The target is a nuclear transport factor 2 domain-containing protein from Trichuris, and the starting design is an 83-residue minibinder. All structures and outcomes here are a model's predictions of binding, not measurements.

Target sequence: MTEETSRDMTIASNVATLFLRLYHKRNLYGHLSREAENLFMPDAVLIFDGNQLTSVQNIAQFYRSVHNVTSEVIHCDAQLLRRPHMPYVVMAVVTIEVDETSATQKRVYHTLVLMKNDNHYKIKSAIVRHMPI

Starting design: MKKIKIKYKLNEKYEVDEVEIYGLEKGGFLGFILKIKKNGEEVYEDVISIVLDTEKEFSEEEAIDIALEKLKELKEEVKKEEQ

Backbone model:
Amino acid sequence: MTEETSRDMTIASNVATLFLRLYHKRNLYGHLSREAENLFMPDAVLIFDGNQLTSVQNIAQFYRSVHNVTSEVIHCDAQLLRRPHMPYVVMAVVTIEVDETSATQKRVYHTLVLMKNDNHYKIKSAIVRHMPI
Amino acid sequence: MKKIKIKYKLNEKYEVDEVEIYGLEKGGFLGFILKIKKNGEEVYEDVISIVLDTEKEFSEEEAIDIALEKLKELKEEVKKEEQ
Repeated sequence: MTEETSRDMTIASNVATLFLRLYHKRNLYGHLSREAENLFMPDAVLIFDGNQLTSVQNIAQFYRSVHNVTSEVIHCDAQLLRRPHMPYVVMAVVTIEVDETSATQKRVYHTLVLMKNDNHYKIKSAIVRHMPI
Repeated sequence: MKKIKIKYKLNEKYEVDEVEIYGLEKGGFLGFILKIKKNGEEVYEDVISIVLDTEKEFSEEEAIDIALEKLKELKEEVKKEEQ
């Protein structure tokens, strides 16, 4: 793995980590637009259990609706795909989500496409699937 | 990631006692997760990401200074919301 590839993978991993923290938390006063603006491309698409959400405002509202859960990453795979002018990272992440109220557990599969834009990796696409354990 | 213990009061109800800092190990990115408590109980996390510069590495001191500036901004937002 080259030095440039290792650096890009580390940056993409950090963005994905912040995304996963956003996934299971509430922001103070419900303000997610700044975080969504920083993590998501303006034209990002989230598919959640087959439901398509577009615009960062709708995506932020989805994450604002997640309450009282904790999650832990149990698998994370990533691949840097180089194009001469458009590098991107594809990530496959599996988390265990625990509902703090009922103690119910779900396995959650995340497929993320992150694109490099102006020295930032931002989420272009997220596909999330919740499965029973 | 680096955890920094801090005690920063946003107002009479809310305070931040921990900041998680992402990006110190490789540079080119700096991100923060703020652990926000109400009456000693963690109730919120706020995610703040900083503009990436793939050629800049951030020292821990620089990252803490940026985190404190972001905390000041959050305090002003809380003040406006409570008015």

The binder lays its β-sheet against a target helix. Binder Tyr22, Phe29, Ile33 and Val47 gather around target Leu18, while binder Glu20 and Glu45 form salt bridges with target Arg21. On one flank, binder Tyr14, Ile36 and Tyr44 meet target Leu28, and the binder's helix reaches target Tyr29 and Arg34. On the other, binder Val51 and Leu52 sit by target His120.

Substitutions are always in the binder, and each mutant is compared with the parent, the best design so far.

## Mutant 1

Glu45→Lys gives a predicted loss. In the parent, this strand residue pairs with target Arg21, lies against target Lys25 and hydrogen-bonds backbone to backbone with target Arg26. The mutant cannot be placed reliably, plausibly because lysine brings positive charge to an already basic patch.

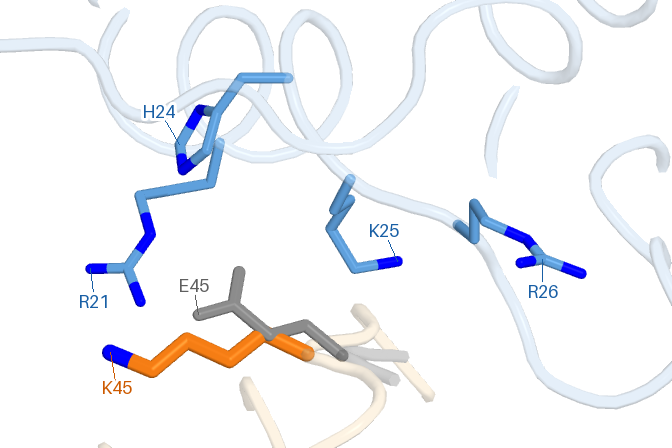
Glu45→Lys on the parent's pose near target Arg21, Lys25 and Arg26, with the old side chain gray, the new one orange and target residues blue. The close-ups each come from a single predicted structure, whose polar contacts are dashed; the text counts only contacts that most of the models share.

## Mutant 2

Tyr22→Lys + Phe32→Glu scores below the parent. Tyr22 covers target Thr17 and Leu18, and Phe32 only grazes that leucine. Two sheet aromatics become charged and the binding mode turns uncertain, with neither change singled out.

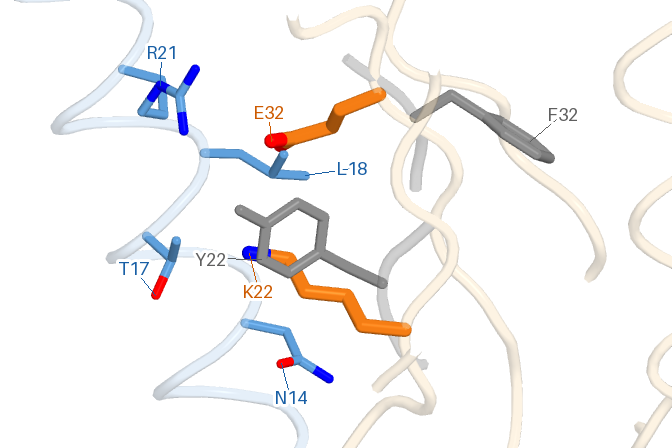
Tyr22→Lys + Phe32→Glu on the parent's pose, by target Thr17 and Leu18.

## Mutant 3

Phe29→Tyr leaves the prediction essentially unchanged. The ring keeps target Asn14 and Val15 and trades Leu18 for Ile11, so the site appears to tolerate a hydroxyl. Binder Glu45 loses its backbone bond at no evident cost. The parent stays.

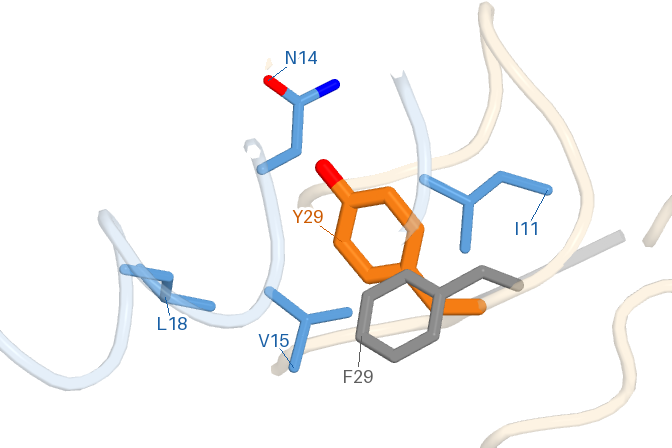
Phe29→Tyr with target Ile11, Asn14, Val15 and Leu18.

## Mutant 4

Phe29→Lys + Ile33→Leu + Glu45→Phe + Glu77→Asp is a predicted loss, with no dependable pose. The changes remove the ring on the target helix, reshape a contact with target Leu18, delete an acid facing target Arg21 and shorten the one facing target Arg34. Any of these could contribute.

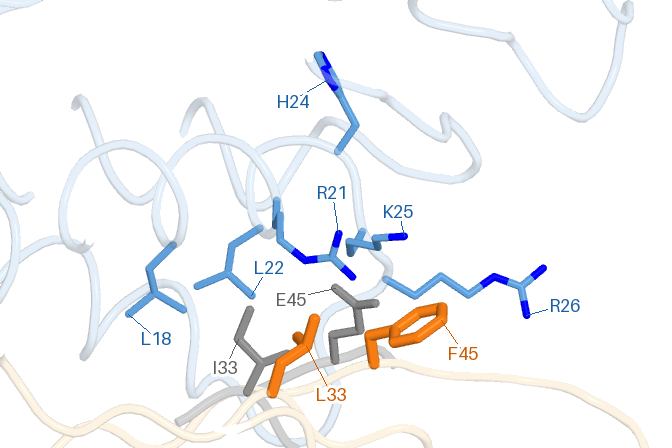
Glu45→Phe and Ile33→Leu near target Leu18, Arg21 and Lys25.

## Mutant 5

Tyr22→Lys alone scores level with the parent, which is kept. Lysine still reaches target Leu18, presumably through its aliphatic stem, but gives up target Thr17 and sits near the like charge of target Arg21. Binder Thr54 gains a hydrogen bond to target Asn119. Mutant 2's loss therefore points to Phe32→Glu, alone or in combination.

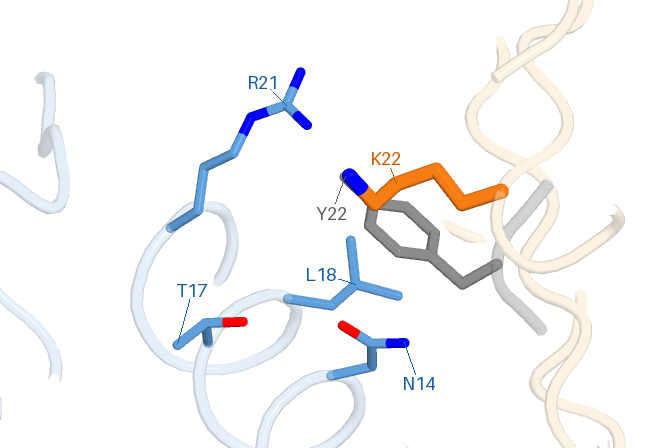
Tyr22→Lys with target Thr17, Leu18 and Arg21.

## Mutant 6

Leu10→Met + Glu55→Asn makes no appreciable predicted difference and is not adopted. Both loop positions are peripheral: position 10 loses a faint contact with target Leu28, and position 55 shifts its light touch from target Arg7 to Asn119. Binder Glu45 slips away from target Lys25 and Arg26.

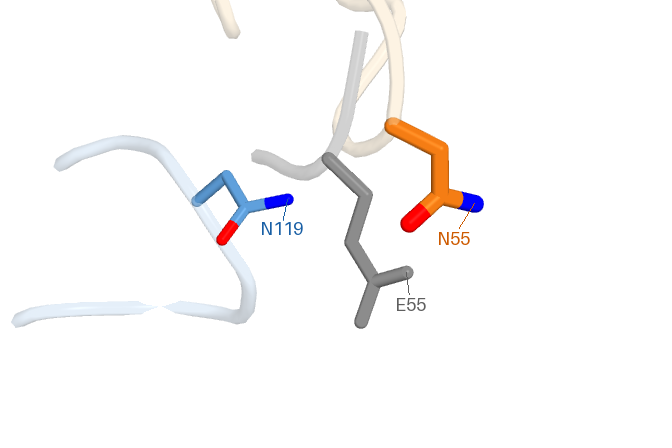
Glu55→Asn beside target Asn119, with the parent laid onto the new pose.

## Mutant 7

Phe29→Tyr + Leu52→Lys + Glu55→Ile + Val78→Tyr falls below the parent, and its placement is uncertain. Tyr29 in the binder was neutral alone, so suspicion falls on the rest: a positive charge beside target His120, a lost acid near target Arg7, and a bulky ring where valine met target Tyr29.

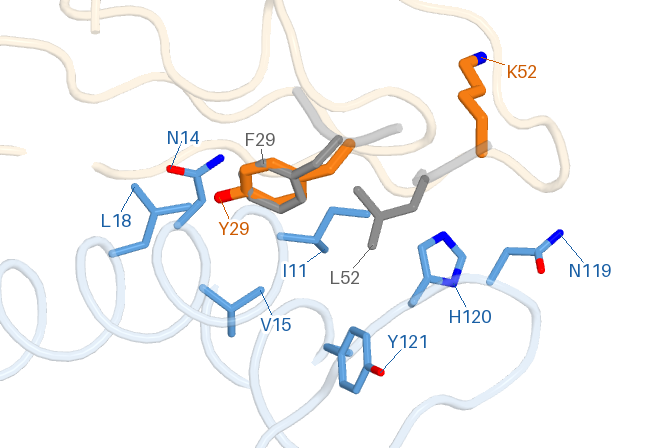
Phe29→Tyr and Leu52→Lys on the parent's pose, near target Val15, Leu18 and His120.

## Mutant 8

Gly31→Tyr + Glu82→Tyr yields a predicted loss. Gly31 lies just within reach of target Leu18, where a large ring may not fit, and Glu82 supplies a hydrogen bond to target Tyr29. With no trustworthy pose, neither explanation can be confirmed.

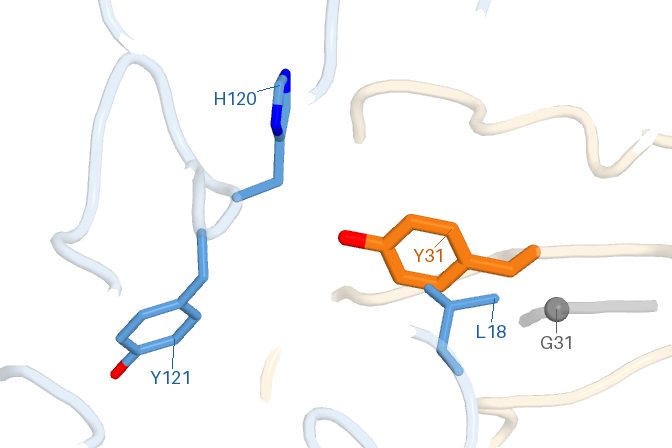
Gly31→Tyr with target Leu18, His120 and Tyr121.

## Mutant 9

Leu52→Glu brings a large predicted gain and becomes the parent. The contacts do not explain it. This loop position loses its backbone hydrogen bond to target His120 and now only brushes that residue, while binder Glu45 lets go of target Lys25 and Arg26.

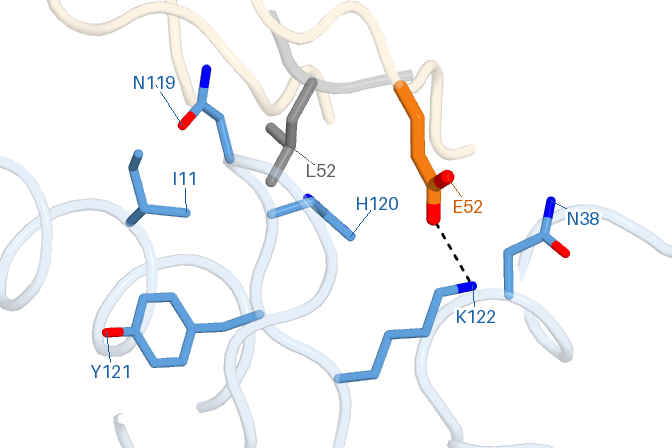
Leu52→Glu near target Asn119, His120 and Lys122.

## Mutant 10

Val51→Asn + Glu52→Phe scores above the parent and is carried forward. Val51 has no persistent contact in this parent, whereas asparagine hydrogen-bonds to the backbone of target Asn38 and rests against target His120. Phe52 only skims target Asn119 and His120. Nearby, binder Ser49 and Asp53 gain backbone hydrogen bonds to target Asn38 and Asn119, respectively.

A polar amide seems suited to this strand end, although the two substitutions share the credit. Position 52 evidently need not be acidic.

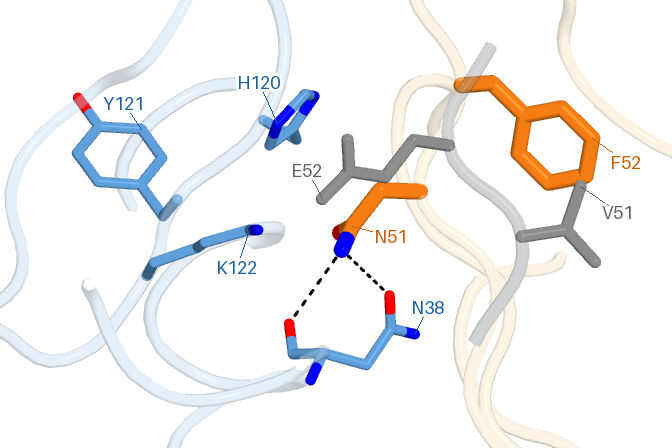
Val51→Asn + Glu52→Phe with target Asn38 and His120.

## Mutant 11

Lys13→Asn + Gly31→Pro + Asp46→Glu + Asn51→Val produces a large predicted loss and no convincing pose. Valine cannot make Asn51's side-chain bond to target Asn38, and proline may distort the strand by target Leu18. Lys13 and Asp46 make little or no contact in the parent, but cannot be excluded.

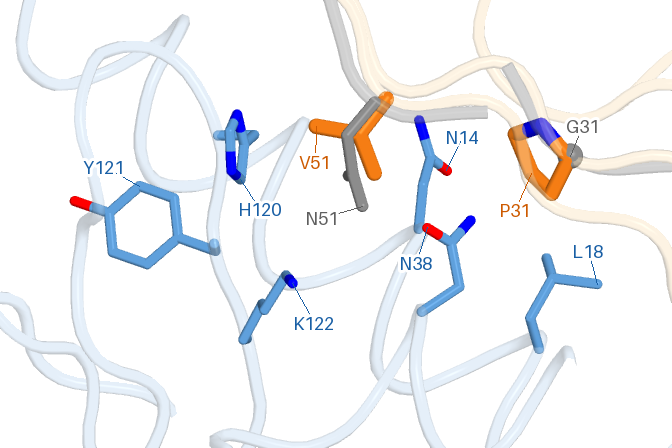
Asn51→Val and Gly31→Pro on the parent's pose, near target Leu18, Asn38 and His120.

## Mutant 12

Ile50→Thr + Val78→Ala scores far below the parent, with no settled binding mode. Ile50 has no lasting target contact, so a polar replacement might act through the binder's own fold. Alanine trims the side chain that meets target Tyr29. The effects cannot be separated.

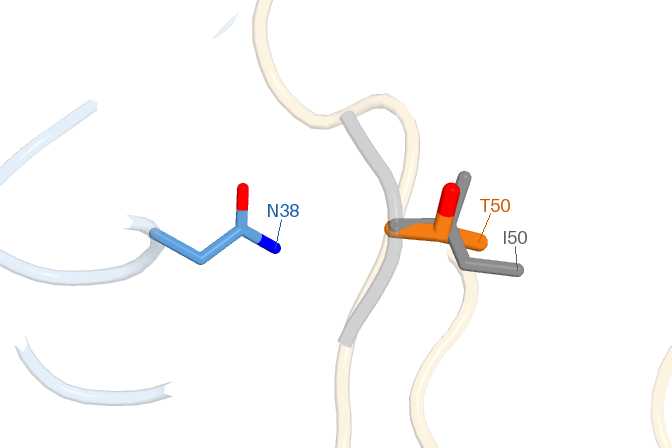
Ile50→Thr on the parent's pose, near target Asn38.

## Mutant 13

With Tyr22→Gln, the predicted loss is large. Tyrosine now spans target Asn14, Thr17 and Leu18, and glutamine retains only Leu18. Binder Val47 also leaves that leucine, while binder Thr54 picks up target Ile11 and Lys116, suggesting a shifted fit. Lysine was tolerated here in the starting design, so the ring may matter more in this parent, or lysine's longer stem may replace it better.

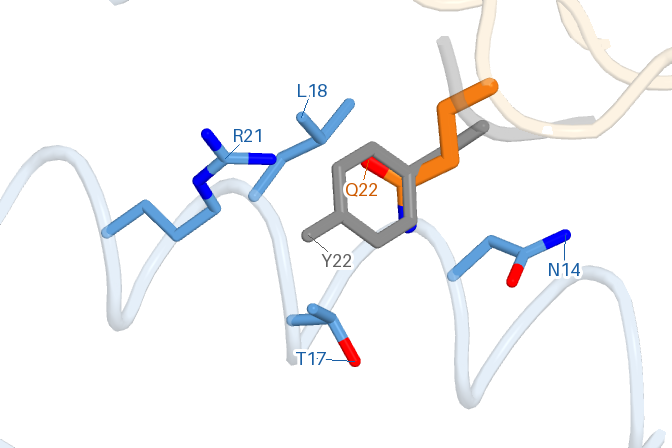
Tyr22→Gln with target Asn14, Thr17 and Leu18.

## Mutant 14

Lys35→Gln comes out below the parent. It removes a like-charge pairing with target Arg21, which ought to help, but glutamine scarcely reaches the arginine. Binder Val47, Glu55 and Glu82 lose contacts with target Arg21, Arg7 and Tyr29, respectively, and those losses may outweigh any relief.

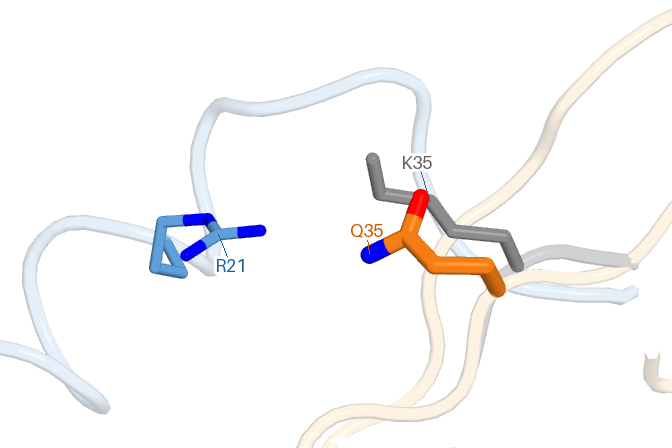
Lys35→Gln beside target Arg21.

## Mutant 15

Glu42→Arg + Ser49→Thr is a predicted loss. Threonine keeps serine's contacts with target Asn38 and Leu39, adds hydrogen bonds to target Glu35 and Asn38, and reaches target Leu18. Position 42 stays off the interface. The richer contacts do not account for the result, and the added positive charge remains an untested suspect.

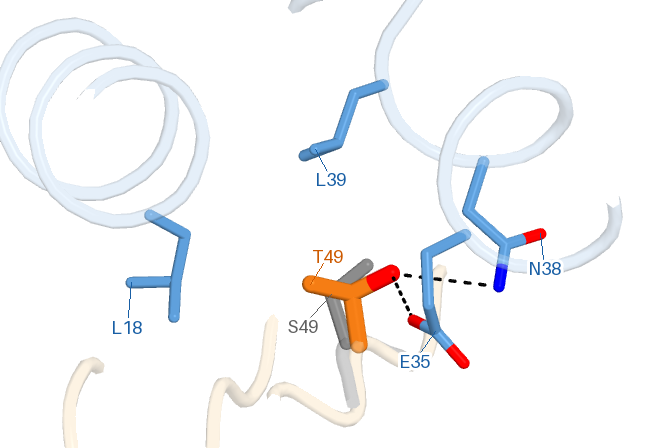
Ser49→Thr with target Leu18, Glu35, Asn38 and Leu39.

## Mutant 16

Tyr14→Phe + Glu25→Gly + Tyr44→Leu + Asp46→Gln delivers a predicted gain and becomes the parent. Aspartate hardly reaches target Asn27, whereas the longer glutamine hydrogen-bonds to it and to the backbone of target Leu28, and lies against target His31. Binder Val47 adds a backbone bond to target Asn27.

Leu44 preserves tyrosine's contacts with target Arg26 and Leu28, Phe14 withdraws from target Leu28 and Tyr29, and position 25 remains out of contact. Gln46 is the likeliest contributor, though no mutant isolates it.

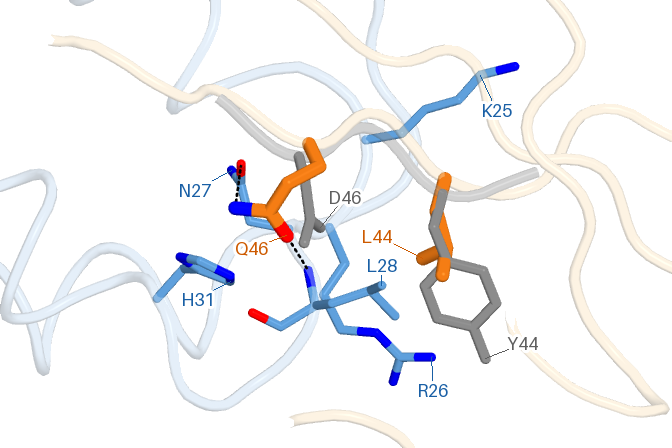
Asp46→Gln and Tyr44→Leu with target Arg26, Asn27, Leu28 and His31.

## The final design

Mutant 16 is the best design overall, scoring far above the start with a confidently modelled interface. It carries Tyr14→Phe, Glu25→Gly, Tyr44→Leu, Asp46→Gln, Val51→Asn and Leu52→Phe.

Final sequence: MKKIKIKYKLNEKFEVDEVEIYGLGKGGFLGFILKIKKNGEEVLEQVISINFDTEKEFSEEEAIDIALEKLKELKEEVKKEEQ

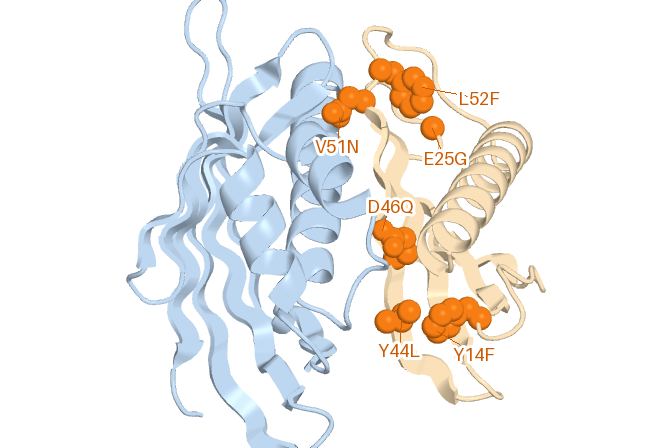
The final complex, with the target pale blue, the binder pale orange and side chains that differ from the start as orange spheres.

## What this target wants

The predictions favor a hydrophobic sheet face over target Leu18, with aromatics at binder positions 22 and 29 and aliphatic side chains at 33 and 47. Binder Glu20 and Glu45 complement target Arg21, and binder Glu77 pairs with target Arg34. Binder Ile36, Leu44 and Leu74 provide nonpolar cover for target Leu28.

Around that core, the favored designs place amides at binder positions 46 and 51, where they reach the target backbone at Leu28 and Asn38. At binder position 52, both glutamate and phenylalanine appear in designs that score above those with leucine.

The predictions disfavor lysine at binder position 45 and glutamine at 22 or 35. Replacing binder Gly31, Phe32, Ile50 or Val78 also looks risky, although those changes are tested only in combinations. Neither adding contacts nor removing an apparent repulsion guarantees a predicted gain.